Shaping a minibinder to a putative oxidoreductase

A surface that mixes aromatic rings with charged side chains asks two things of a binder: cover the nonpolar groups, and find partners for the polar ones that lose their water in the process. The site considered here, on a putative oxidoreductase from Pseudomonadota, is such a surface, built mostly from loops. All structures and binding changes come from a model's predictions for each variant, not from measurement.

The target sequence is: MIRLTRRQFGKATAATTAALALFGTKAIAEPSSIQYVKFPDGSHAPALGQGTFRLAEGRRPAEQEESALKTGIALGMTLLDTAEMYGDGSAEAMIGRVIAGERKNVYLVSKVLPYHATAQGIRKACNASLSRMGTQYLDLFLLHWRDSSTDLKEVVNTFEELRQSGQIRRWGVSNFEISDLEELFAIPGGEQCVTNQVRYSLMDRNIEQDLIPWCEKHGLPIMAYSPLGKGSLLKNDTLISVATRLKCTPAAVAIAWTMRNGETISIPSAGSSEHVKENAKALSLKLTIDDLRELDKAFPI

The starting binder, 75 residues long, is: MTKEEKEEELLKDLRGLMSIVAFQIEMLELDKGSPYSTEKDIKMDQKDIEELEEEAEELYEESGGKLPLSTFKSF

Residues belong to the binder unless marked as the target's. At the start, helix 1 sets F23 against target F53, M85 and Y86. The following loop places Y36 by target L228 and H275, the aspartates of helix 2 pair with target R54, R59 and R60, and the tail rests on target W145. Each step mutates the running best, initially this design, and only improvements are carried forward.

Step 1, F23W+M27L+Y36M+F75W, gives a large predicted loss. It alters the helix 1 residues lying on target F53, removes the hydrogen-bonding tyrosine from the loop and enlarges the tail's ring beside target W145. The variant cannot be placed reliably, and no single mutation can be blamed.

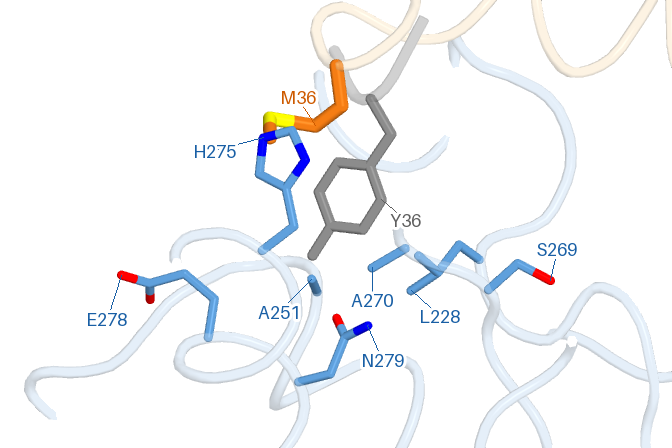
Y36M, overlaid on the earlier pose near target L228, H275 and N279, with the old side chain gray, the new one orange and target residues blue. Each close-up shows one of several predicted models, with close polar atoms joined by dashes; a bond that most other predictions lack is treated as absent in the text.

In step 2, L30M+Y36F+K40G+S70E, predicted affinity falls. F36 still touches target L228 and H275 but, lacking a hydroxyl, gives up hydrogen bonds to target N279 and the H275 backbone. That is a plausible cost, though not an isolated one. M30 settles against target G229 and K230, while positions 40 and 70 make little contact before or after.

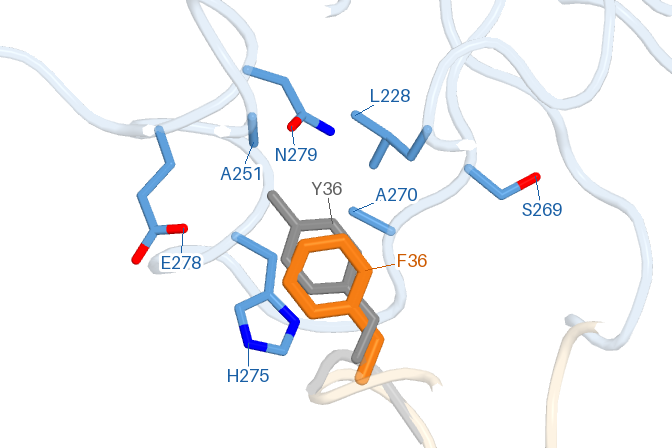
Y36F beside target L228, H275 and N279.

Step 3 makes F23H alone, and predicted affinity falls sharply. The phenylalanine lies among target F53, M85 and Y86, and the smaller, more polar histidine probably covers them less well in this design. No dependable bound structure emerges to confirm it.

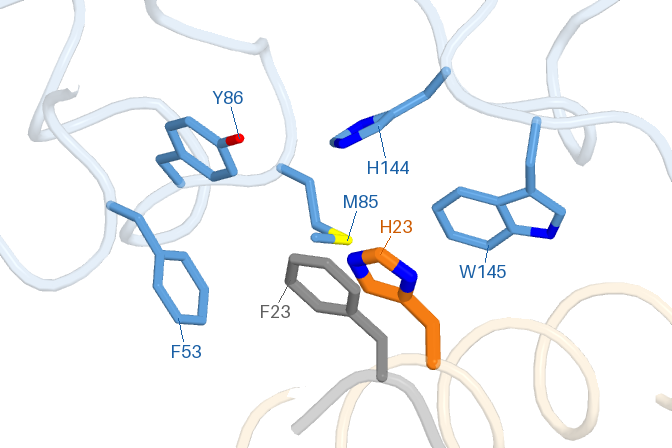
F23H among target F53, M85, Y86 and W145.

Step 4, Y36R, brings a large predicted gain and becomes the running best. Like tyrosine, the arginine lies against target H275 and hydrogen bonds to target N279, but it adds a salt bridge to target E278. Its long stem and charged tip appear to suit this mixed patch. Nearby, L30 and G33 gain backbone hydrogen bonds to target G231 and K235, respectively.

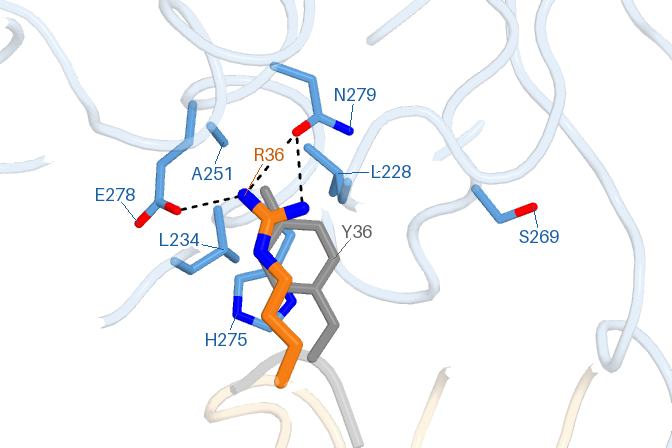
Y36R with target L234, H275, E278 and N279.

Step 5 repeats F23H with R36 present, and the predicted loss is again large. The ring covering target F53 and M85 is replaced, and the model finds no convincing placement. The improved loop apparently cannot compensate.

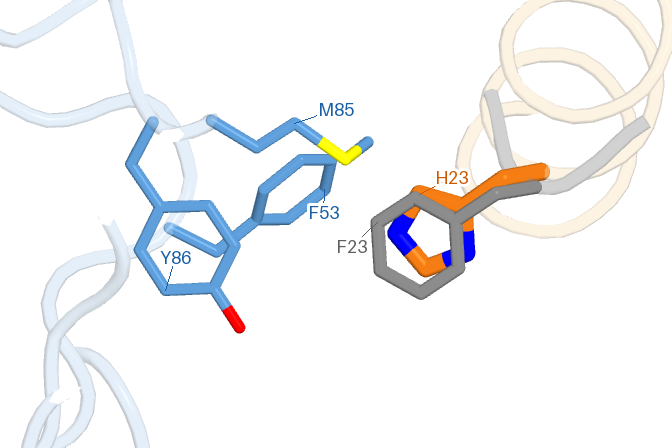
F23H next to target F53, M85 and Y86.

With step 6, F23H+G33A, predicted affinity rises, and both mutations are kept. The binder shifts: H23 meets target M85 and W145, and residue 33, at the end of helix 1, trades its backbone hydrogen bond to target K235 for one to target G231. D13 and L17 now reach target Y115, while E26 loses its salt bridge to target R199. Only G33A separates this variant from the previous one. Alanine favors a helix more than glycine does, and may steady an arrangement that accommodates histidine.

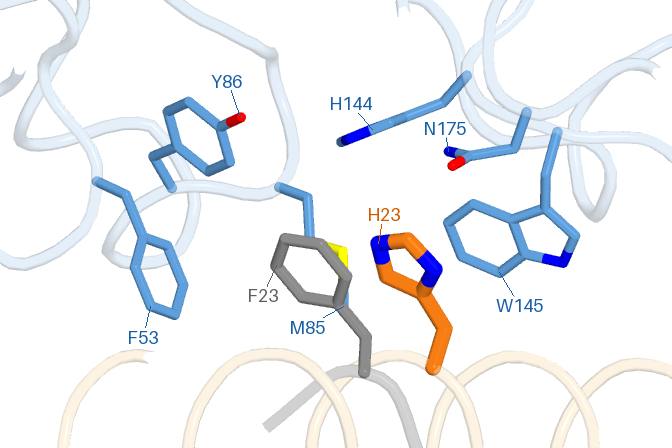
F23H with target F53, M85, H144 and W145.

Step 7, R15Y+D41Y, produces a large predicted loss. R15 only grazes target S148, whereas D41 on helix 2 forms salt bridges with target R59 and R60. Removing that charge is the likelier cause, although there is no trustworthy structure of the variant to check.

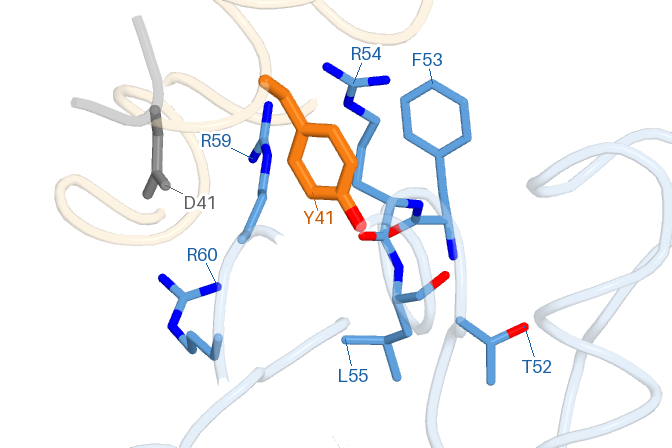
D41Y, overlaid on the earlier pose, near target R54, R59 and R60.

For step 8, G16I+Q24W+S34D+K40F, predicted affinity falls. I16, W24 and F40 find target Y115, M85 and R59, respectively, and D34 remains peripheral. However, D13 lets go of target Y115, and S19 loses a hydrogen bond to target W145. The added bulk may displace polar contacts worth more than the new packing.

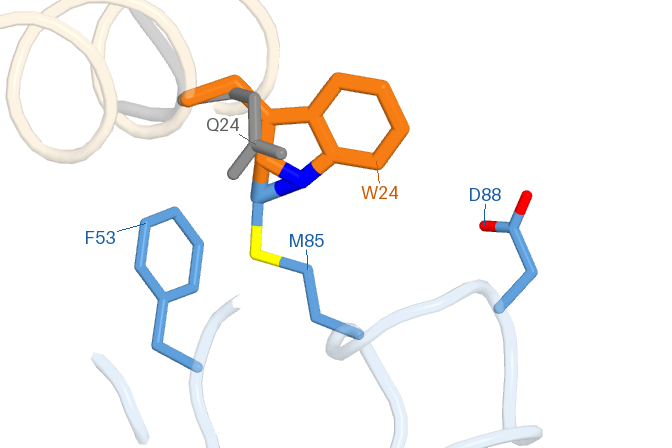
Q24W beside target F53, M85 and D88.

Step 9 is S19Y, and predicted affinity falls steeply. The serine on helix 1 hydrogen bonds to target W145 and D147. Tyrosine touches both but bonds to neither, which suggests that the hydroxyl needs to sit close to the helix and that a ring carries it too far out.

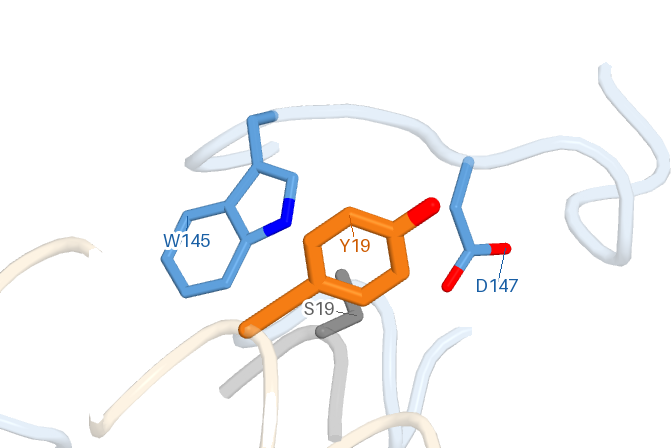
S19Y with target W145 and D147.

Step 10 combines R15S+G16I+L17Q+R36Q, for a large predicted loss. Glutamine cannot replace the salt bridge from R36 to target E278, and L17Q makes a contact with target Y115 more polar. Either could matter, as could the other two mutations, since the variant's position on the target is uncertain.

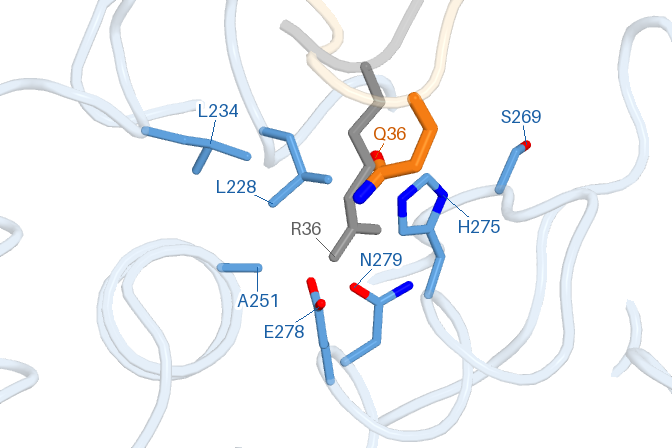
R36Q, overlaid on the earlier pose, near target H275, E278 and N279.

In step 11, D13E+E26Y+R36Y+F75Y, predicted affinity falls a long way. Y36 keeps the hydrogen bond to target N279 but not the salt bridge to target E278, and both E13 and L17 slip from target Y115. These losses seem to outweigh a new hydrogen bond from Y26 to target Y225. Y75 makes no lasting contact.

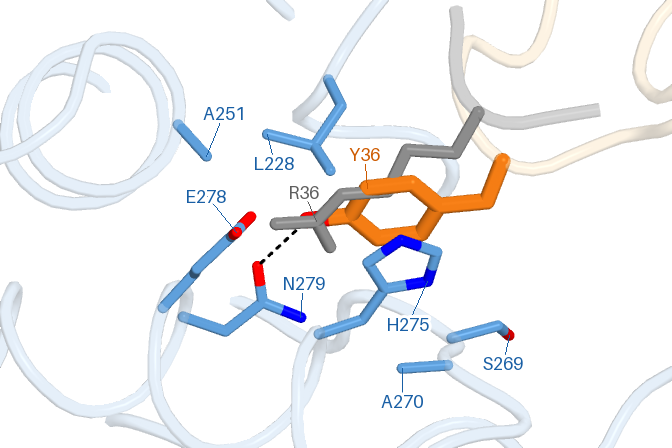
R36Y among target L228, A270, H275, E278 and N279.

Step 12, L17F+H23F+Q24M+L28D, leaves predicted affinity about level, so the running best stands. F17 stays on target Y115, F23 adds target H144, M24 adds target F53, and D28 exchanges packing for a salt bridge to target R54. These may be equivalent contacts, or gains and losses that cancel.

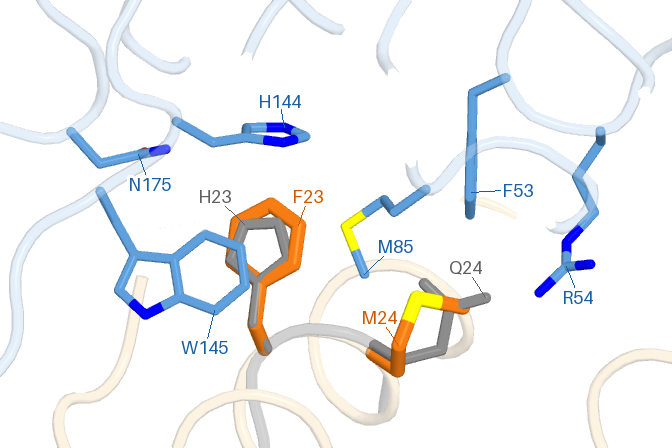
H23F+Q24M with target F53, M85, H144 and W145.

Step 13, D31S+R36Y+Q46E+D48E, ends in a large predicted loss. It removes the charges that pair D31 with target R59 and R36 with target E278, and lengthens the acid beside target R54 and E57. Q46 has no regular partner. The lost salt bridges are a reasonable explanation, but the model settles on no clear binding mode.

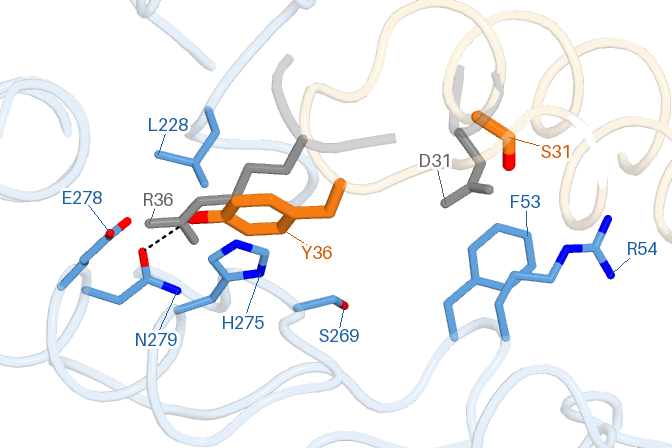
D31S+R36Y with target F53, R54, H275 and E278.

Step 14 introduces A33D, with essentially no predicted change, and is not carried forward. Aspartate preserves the backbone hydrogen bond to target G231, and its added contacts with target K230 and G231 bring no evident benefit. The backbone may matter more here than the choice between these side chains.

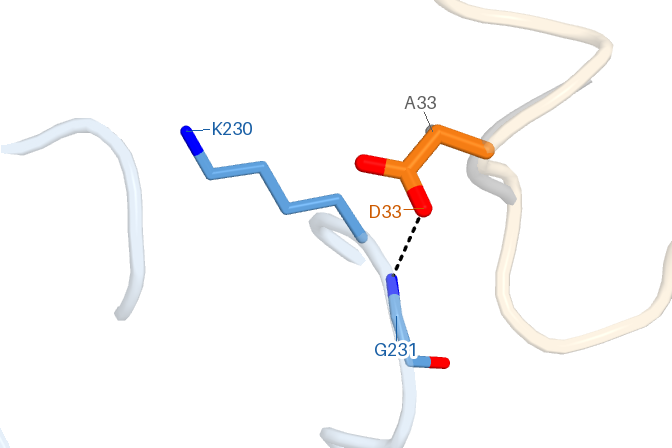
A33D beside target K230 and G231.

Step 15, H23F+E26Y+E62A+F75Y, yields a predicted gain, and all four mutations are kept. F23 lies against target M85, H144 and W145. Y26 rests on target Y225 and hydrogen bonds to it, where glutamate had no stable partner. The tail also engages, with the Y75 backbone bonding to target S148 and F72 meeting target W145 and N175, while A62 stays out of the interface. Credit cannot be divided, but E26Y and F75Y also appeared in step 11, so a losing combination does not condemn each of its members.

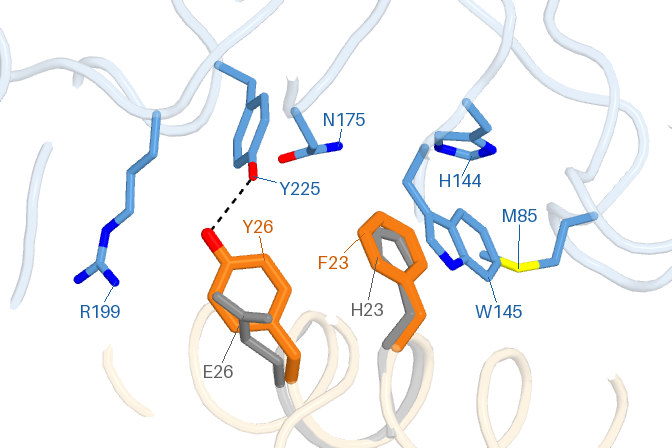
H23F+E26Y with target M85, H144, W145 and Y225.

This design is the best overall, with a large predicted gain over the start. Position 23 has returned to phenylalanine, leaving the net change E26Y+G33A+Y36R+E62A+F75Y.

Its sequence is: MTKEEKEEELLKDLRGLMSIVAFQIYMLELDKASPRSTEKDIKMDQKDIEELEEEAEELYEASGGKLPLSTFKSY

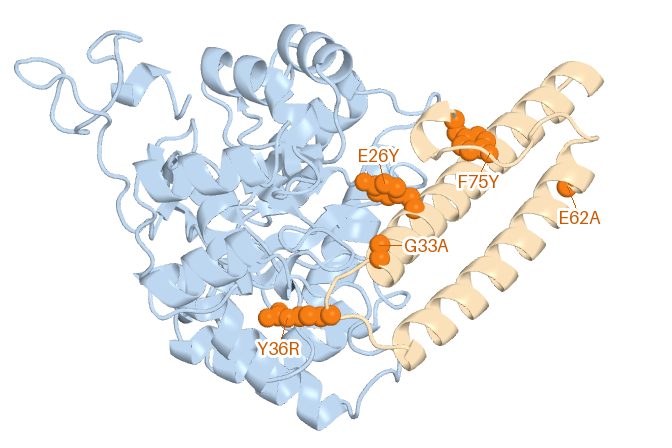
The final complex, with the target pale blue, the binder pale orange and side chains that differ from the start as orange spheres.

Against this target, the predictions most clearly favor arginine at binder position 36, pairing with target E278, and a small hydrogen-bonding residue at 19, beside target W145. They favor phenylalanine at 23 against target M85, accepting histidine only once G33 is replaced, and alanine or aspartate serves at 33. On weaker evidence from combined mutations, they favor D13 and a nonpolar residue 17 on target Y115, tyrosine at 26 on target Y225, and acids at 31 and 41 facing the target's arginines. The changes to avoid are a bulky ring at 19, loss of the positive charge at 36, and trading established salt bridges or hydrogen bonds for size alone.